User: The target is a DUF2190 family protein from Nocardiaceae.

Target sequence: MPNPTFGIGPVTHKVATAVNKFHVVKLGSTGIAPCGAADLPYGAVAQSGKPAATRSDNDLAHGLPSVLAVHTVGVLPLTKATTSAAFATGDVVYVAADGKVAKTGDTAIGIAVKASTATDTTVRTQLAGPFLPAPVTEES

Starting nanobody: QLQLVESGGGLVQAGGSMRLSCAASGTSNYFSMGWHRQAPGKQRELVAKIQLFYPIYDDSVKGRFTISRDNTKNTVYLQMNSLKVEDTAVYYCAASTPYRPKDLYWGQGTQVTVSS

The predicted pose of the binder on its target:
């Protein structure tokens, strides 16, 4: 691989629907929103955010940011859908409902890089990056 | 349209070495890439794979086989050293995407024959 560029780091996007810190997001035409289990994940966020206020230009300064850095690679803690789900290093981390992650599922967001015990609320995850929709293939 | 093209394989004497290559067409966003093998009359079994950055080996090949990946070419390599007659099999390249990591794409296979 040639040298990584600055374009590999997180990219900022508008918040279309409120998102919580350490949640997986999808990207739509108006910005990012929490990624559900049936959605195509784009990346994850390290801060909470909400859409820009509609009442005045000054309202953006008083609340959560309306533009967030979205991580598509690297390691980020991700919020577990079920806190009691334990992960071992190397376990696949799947997209779950509402921007959270689970031990099982259909679409991966990454691989656990450390164990996450039944009392940890997050799992530290090496992100797989943005990806193509999976073509339907049969195992042989 | 994901296609996996294997190269390498052939006949080698026991104790010898061989390197298999598998180039994947399409995008570079593969979750796992690796090798399975099938000896005559046996089930296809995992040999080695790289899952993101983590190599995983079957116990029968640890210390003898090394898997590596070149992400710039979407290619995975299997370096097979200290080959044994028991390693004789058809070796299949397999890959998956993050979107469906359990669904494997398969190559057509390449024969590896180890003679004593």
């Amino acid at each position: 691989m040639p040298n990584p560029t600055f374009g590999i780091g997180p990219v900022t996007h508008k918040v279309a629907t409120a998102v919580n810190k350490f949640h997986v997001v999808k990207l739509g035409s108006t910005g990012i929103a929490p990624c559900g289990a049936a959605d195509l994940p784009y990346g994850a966020v390290a801060q909470s955010g909400k859409p820009a206020a509609t009442r005045s230009d000054n309202d953006l300064a008083h609340g959560l940011p309306s533009v967030l850095a979205v991580h598509t690679v690297g390691v980020l803690p991700l919020t577990k859908a079920t806190t009691s789900a334990a992960f071992a290093t190397g376990d696949v981390v799947y997209v779950a409902a509402d921007g959270k992650v689970a031990k099982t599922g259909d679409t991966a967001i990454g691989i656990a890089v450390k164990a996450s015990t039944a009392t940890d609320t997050t799992v530290r995850t090496q992100l797989a990056g943005p990806f193509l929709p999976a073509p339907v293939t049969e195992e042989s | 349209q994901l296609q996996l093209v294997e190269s390498g394989g052939g006949l080698v004497q026991a104790g010898g070495s061989m390197r298999l290559s598998c180039a994947a067409s399409g995008t570079s966003n593969y979750f796992s890439m690796g090798w399975h093998r099938q000896a005559p009359g046996k089930q296809r079994e995992l040999v080695a794979k790289i899952q993101l950055f983590y190599p995983i080996y079957d116990d029968s090949v640890k210390g003898r086989f090394t898997i590596s990946r070149d992400n710039t070419k979407n290619t995975v390599y299997l370096q097979m050293n200290s080959l044994k007659v028991e390693d004789t099999a058809v070796y299949y390249c397999a890959a998956s995407t993050p979107y469906r990591p359990k669904d494997l794409y398969w190559g057509q296979g390449t024969q590896v024959t180890v003679s004593s």

Expert: The structures and binding effects discussed here are computed, and it would take experiments to confirm them.

User: Numbering each chain sequentially, what does N29Y in the nanobody's CDR1 do?

Expert: Predicted affinity stays about the same, so the starting design remains the baseline. The swap replaces a small amide with an aromatic ring, but neither version has a reliable placement on the target, so there are no contacts to compare.

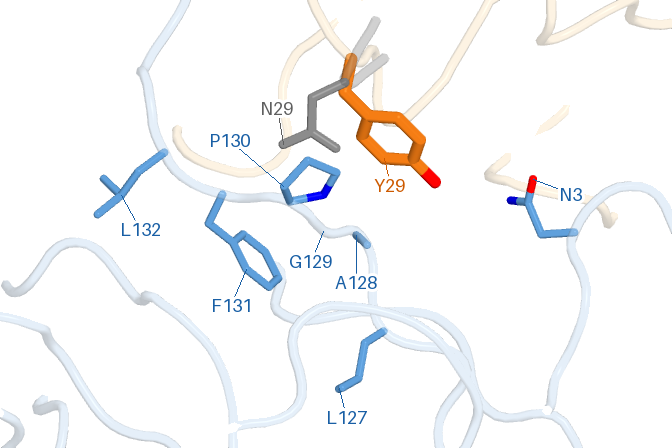
N29Y is shown with the old side chain in gray, the new one in orange and target residues, including Ala128, Pro130 and Phe131, in blue. These views use one predicted model apiece and draw its polar contacts as dashes; a bond that most other predictions lack is treated as absent in the text.

User: What about D103E in CDR3?

Expert: This swap is expected to make little difference, and it is not kept. Glutamate carries the same negative charge on a side chain one carbon longer, and how the nanobody sits on the target remains uncertain.

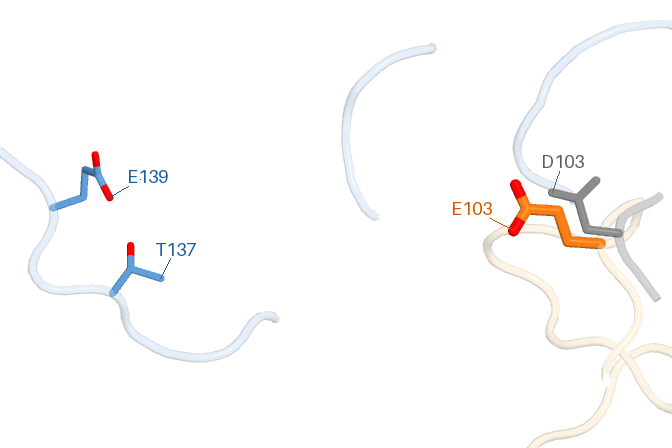
D103E is shown with target residues Thr137 and Glu139.

User: How does the double mutant F31S/F53W fare?

Expert: It is expected to hurt, so the baseline stands. CDR1 loses an aromatic ring while CDR2 gets a larger one. With no dependable binding geometry before or after, the loss cannot be traced to a contact or to either swap alone.

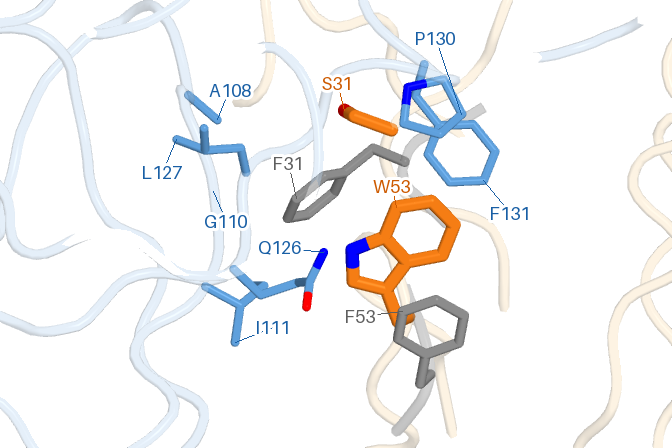
F31S/F53W is shown with target residues including Ala108, Ile111, Gln126 and Phe131.

User: What happens with Q51R in CDR2?

Expert: Predicted affinity increases greatly, and this mutant becomes the baseline. With Gln51 the nanobody has no well-defined placement, and with Arg51 it does. The arginine hydrogen-bonds to the backbone of target Gly90 and lies against target Val92 and Ile111. It probably suits this spot because its long side chain can cover hydrophobic surface while its tip donates a hydrogen bond, a combination that the shorter glutamine may lack the reach for.

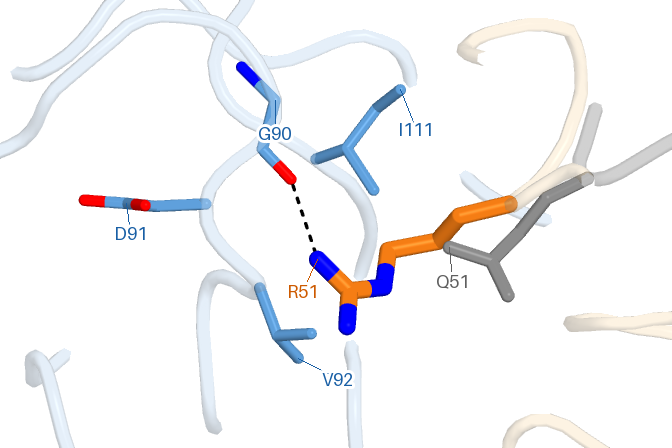
Q51R is shown with target residues Gly90, Asp91, Val92 and Ile111.

User: And Y99T in CDR3?

Expert: The swap is expected to hurt, so Tyr99 stays. The tyrosine rests against target Leu40, Pro41 and Phe131, and its backbone hydrogen-bonds to target Thr107. Threonine touches Leu40 and Thr107 but loses that bond and the contacts with Pro41 and Phe131. Elsewhere, binder Phe31 loses contact with target Gly110, and binder Tyr54 with target Thr89. A short, branched side chain seems unable to span the hydrophobic patch that the ring covers.

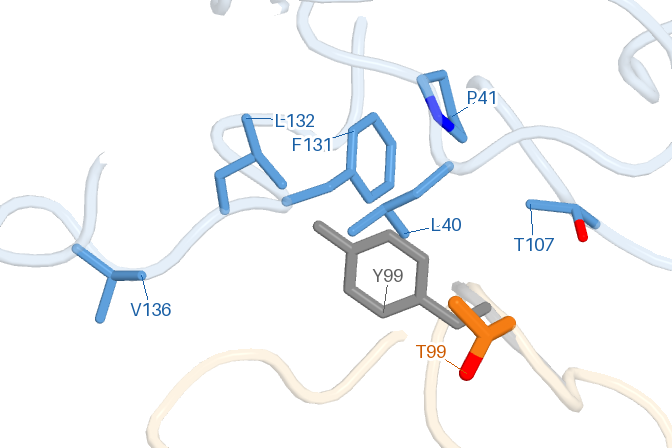
Y99T is shown with target residues including Leu40, Pro41, Thr107 and Phe131.

User: What does S28H/R51L do?

Expert: Predicted affinity decreases, and neither swap is kept. Binder position 28, in CDR1, makes no consistent target contact as serine or histidine. Leu51 still meets target Ile111, but gives up arginine's contact with Val92 and has no side-chain donor for the Gly90 backbone. That makes R51L the likelier cause, although this mutant does not separate the two.

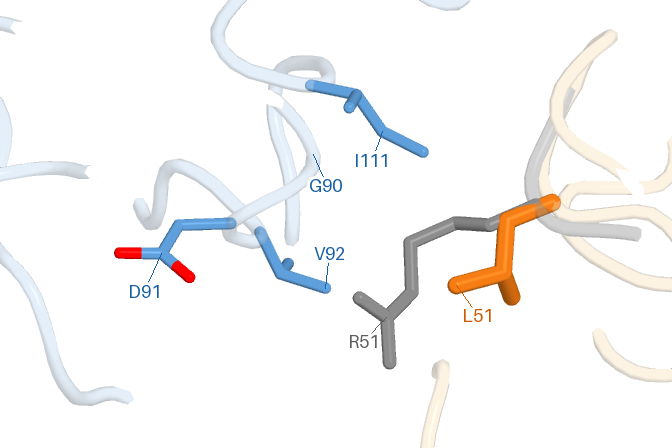
R51L is shown with target residues Gly90, Asp91, Val92 and Ile111.

User: How about Y105W in CDR3?

Expert: This one is expected to hurt badly, so the baseline is unchanged. Binder Tyr105 has no lasting contact with the target, yet with tryptophan there the whole binding arrangement becomes uncertain. The bulkier ring might disturb the shape of CDR3, but the contacts do not explain the result.

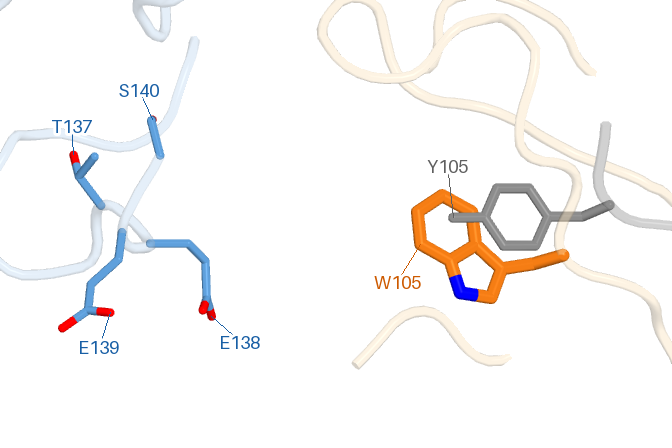
Y105W is shown with target residues Thr137, Glu138, Glu139 and Ser140.

User: What is the effect of Y54F in CDR2?

Expert: Predicted affinity decreases, and Tyr54 is retained. The tyrosine lies against target Thr89 and Gly90, whereas the phenylalanine mutant cannot be placed reliably. Only the hydroxyl is removed, which suggests that a polar tip on the ring is useful here, though no specific hydrogen bond accounts for it.

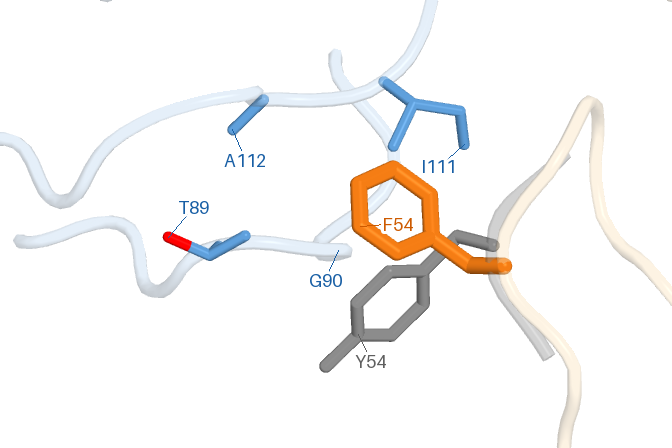
Y54F is shown with target residues Thr89, Gly90, Ile111 and Ala112.

User: And F53T, at the neighboring position?

Expert: The swap is expected to help, and it joins Q51R in the baseline. Phe53 simply leans on target Gln126, while Thr53 keeps that contact and adds a hydrogen bond to it. Binder Leu52 also comes into contact with Gln126. A small hydroxyl-bearing side chain is plausibly a better partner for the glutamine's polar amide than a large nonpolar ring, and it may let the loop settle closer.

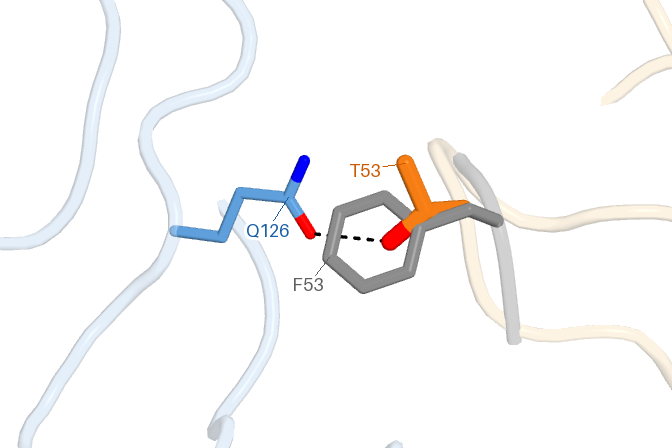
F53T is shown with target residue Gln126.

User: What does Y54R do on that baseline?

Expert: Predicted affinity decreases sharply, so the swap is dropped. Tyr54 contacts target Thr89 and Gly90, but with arginine the nanobody has no clear binding geometry. A flexible, charged chain may be a poor substitute for a flat ring against this loop. Together with Y54F, this suggests that both the ring and its hydroxyl matter.

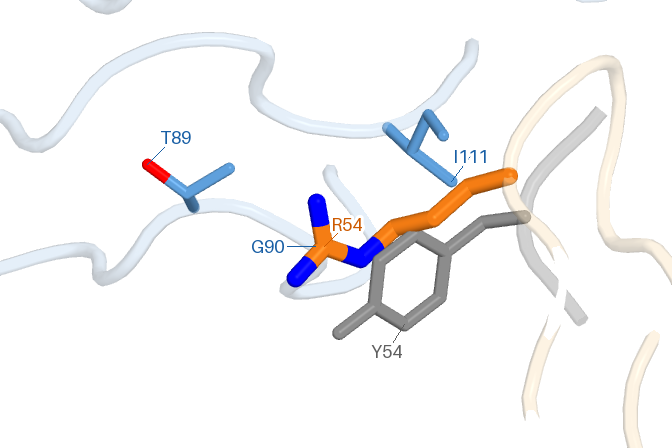
Y54R is shown with target residues Thr89, Gly90 and Ile111.

User: How does N29V/Y30L in CDR1 turn out?

Expert: Predicted affinity increases, and both swaps enter the baseline. Asn29 hydrogen-bonds to the backbone of target Ala128, whereas Val29 loses that bond and only grazes target Ala128, Pro130 and Phe131. Binder position 30 has no stable target contact as tyrosine or leucine. Valine may be more at home beside these nonpolar residues, but the contacts do not really explain the gain, and neither swap can be credited alone.

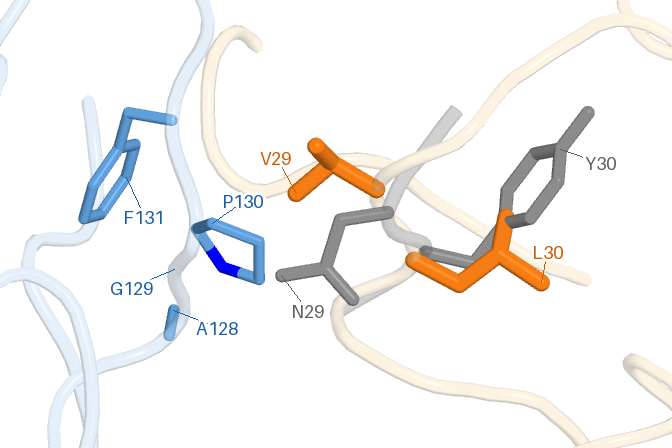
N29V/Y30L is shown with target residues Ala128, Gly129, Pro130 and Phe131.

User: What about T53D in CDR2?

Expert: It is expected to hurt, so Thr53 stays. Aspartate still hydrogen-bonds to target Gln126 but no longer fits snugly against it, and new contacts from binder Tyr54 to target Ile111 and Val113 do not make up the difference. A hydrogen bond alone is apparently not enough. Threonine may do better because it also offers a methyl group for packing and avoids the cost of partly burying a charge.

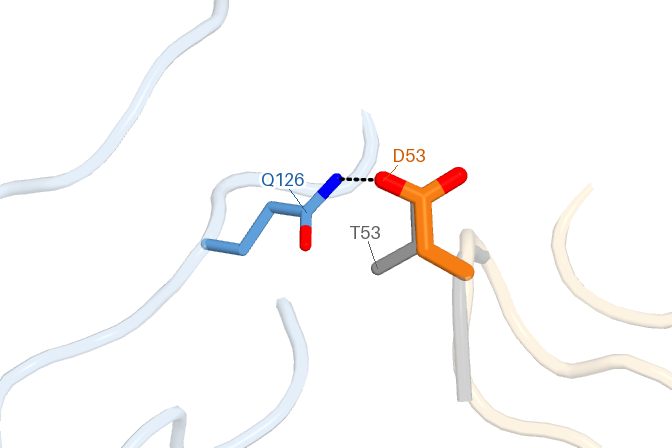
T53D is shown with target residue Gln126.

User: What happens with F31L in CDR1?

Expert: Predicted affinity is essentially unchanged, and the baseline keeps Phe31. The ring contacts target Val92, Ala108, Gly110, Ile111 and Ala128. Leucine reaches only Val92 and Ala108, and the backbone bond from binder Tyr99 to target Thr107 also disappears. The position seems to tolerate a smaller hydrophobic side chain, although the contacts do not show why these losses cost so little.

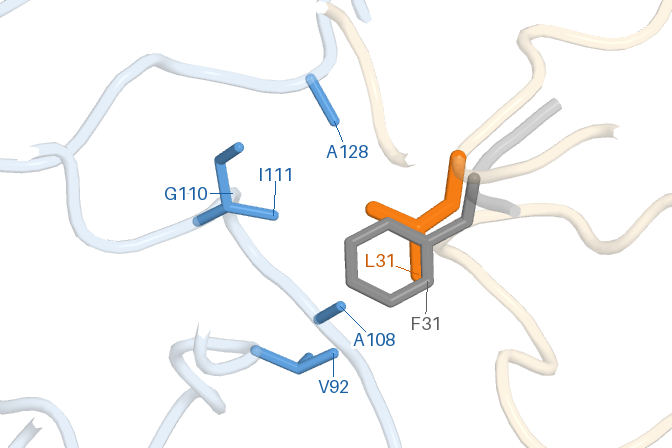
F31L is shown with target residues Val92, Ala108, Gly110, Ile111 and Ala128.

User: And P98L in CDR3?

Expert: This swap is expected to hurt a great deal and is not carried forward. Pro98 nestles against target Ala108, Ala128 and Phe131, with a hydrogen bond between its backbone and that of Ala108. Leucine keeps the bond and the alanine contacts but loses Phe131.

The effects run along the loop. Binder Tyr99 loses its backbone bond to target Thr107, binder Pro101 trades target Asp106 for Tyr94, and binder Lys102 loses its contact with that tyrosine. Proline's ring restricts the backbone, so it probably holds CDR3 in a shape that serves its neighbors too.

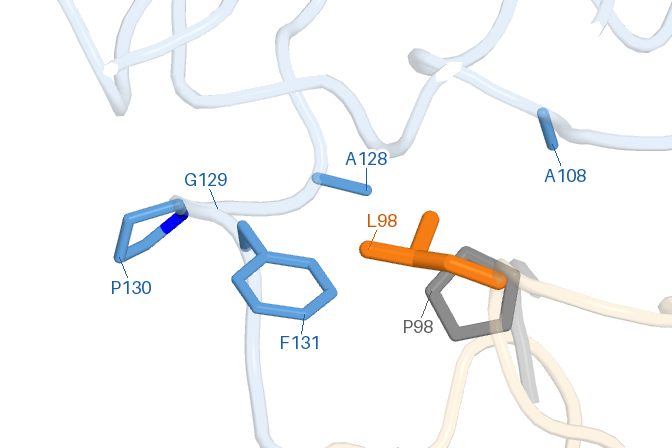
P98L is shown with target residues including Ala108, Ala128 and Phe131.

User: What does R51I in CDR2 do?

Expert: Predicted affinity decreases steeply, so Arg51 remains. Isoleucine touches target Ile111 but loses both the Val92 contact and the hydrogen bond to the Gly90 backbone. This is the same pattern as with leucine, now without a second swap to cloud it. Hydrophobic bulk alone appears unable to replace arginine's reach and polar tip.

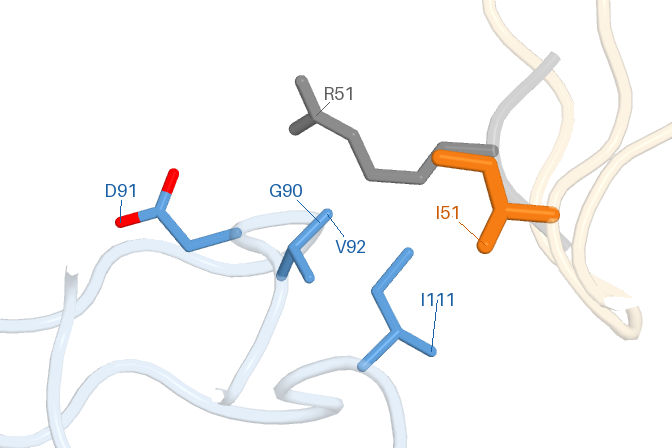
R51I is shown with target residues Gly90, Asp91, Val92 and Ile111.

User: How does P98V in CDR3 fare?

Expert: It is expected to hurt severely, and the baseline keeps Pro98. Valine preserves the backbone bond with target Ala108 and the contacts with Ala108 and Phe131, but loses Ala128. Next door, binder Tyr99 loses its backbone bond to target Thr107 and its contact with Phe131. Leucine and valine give up different direct contacts yet both unsettle Tyr99, which supports the idea that proline shapes the loop.

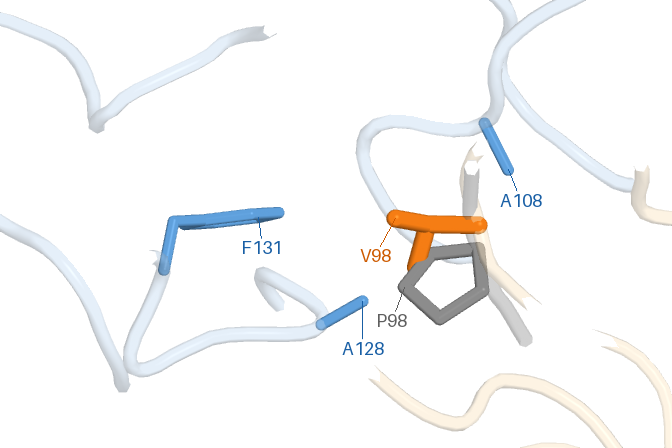
P98V is shown with target residues Ala108, Ala128 and Phe131.

User: Which design comes out best overall?

Expert: It is the mutant N29V/Y30L/Q51R/F53T, which has a far higher predicted affinity than the start and a confidently modelled interface.

Its sequence: QLQLVESGGGLVQAGGSMRLSCAASGTSVLFSMGWHRQAPGKQRELVAKIRLTYPIYDDSVKGRFTISRDNTKNTVYLQMNSLKVEDTAVYYCAASTPYRPKDLYWGQGTQVTVSS

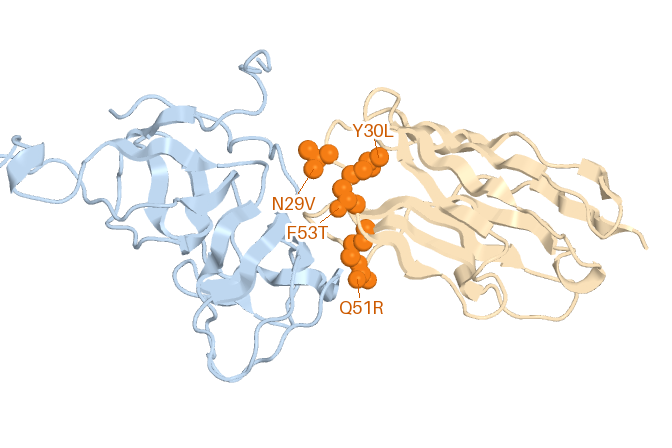
The whole final complex is shown with the target in pale blue, the binder in pale orange and the side chains that differ from the start as orange spheres.

User: What does this target want from a binder?

Expert: The predictions favor covering the target's nonpolar surface around Val92, Ala108, Ile111, Ala128 and Phe131 while hydrogen-bonding to the nearby backbone.

In CDR2, they favor arginine at 51, long enough to lie across target Val92 and Ile111 and bond to Gly90. Binder Leu52 adds contacts with target Gly110, Ile111, Gln126 and Ala128, though no swap tests it. Position 53 does best with a small, neutral hydrogen-bonding side chain, threonine, facing target Gln126, and position 54 with tyrosine against target Thr89 and Gly90.

In CDR3, they favor a rigid proline at 98 followed by a large aromatic residue. In the final design, Tyr99 covers target Leu40 and Phe131 and hydrogen-bonds to Thr107 and the backbone of Leu132. Binder Pro101 and Lys102, both untested, extend the interface: the proline meets target Asp106 and Ala108, while the lysine lies against target Tyr94 and bonds to the Gly105 backbone.

In CDR1, phenylalanine and leucine serve about equally as the hydrophobic residue at 31, and Val29 and Leu30 are favored as a pair.

The predictions argue against branched hydrophobic residues at 51 or 98, aspartate or phenylalanine at 53, phenylalanine or arginine at 54, and threonine at 99. They also disfavor tryptophan at 105, even though the tyrosine there makes no consistent contact with the target.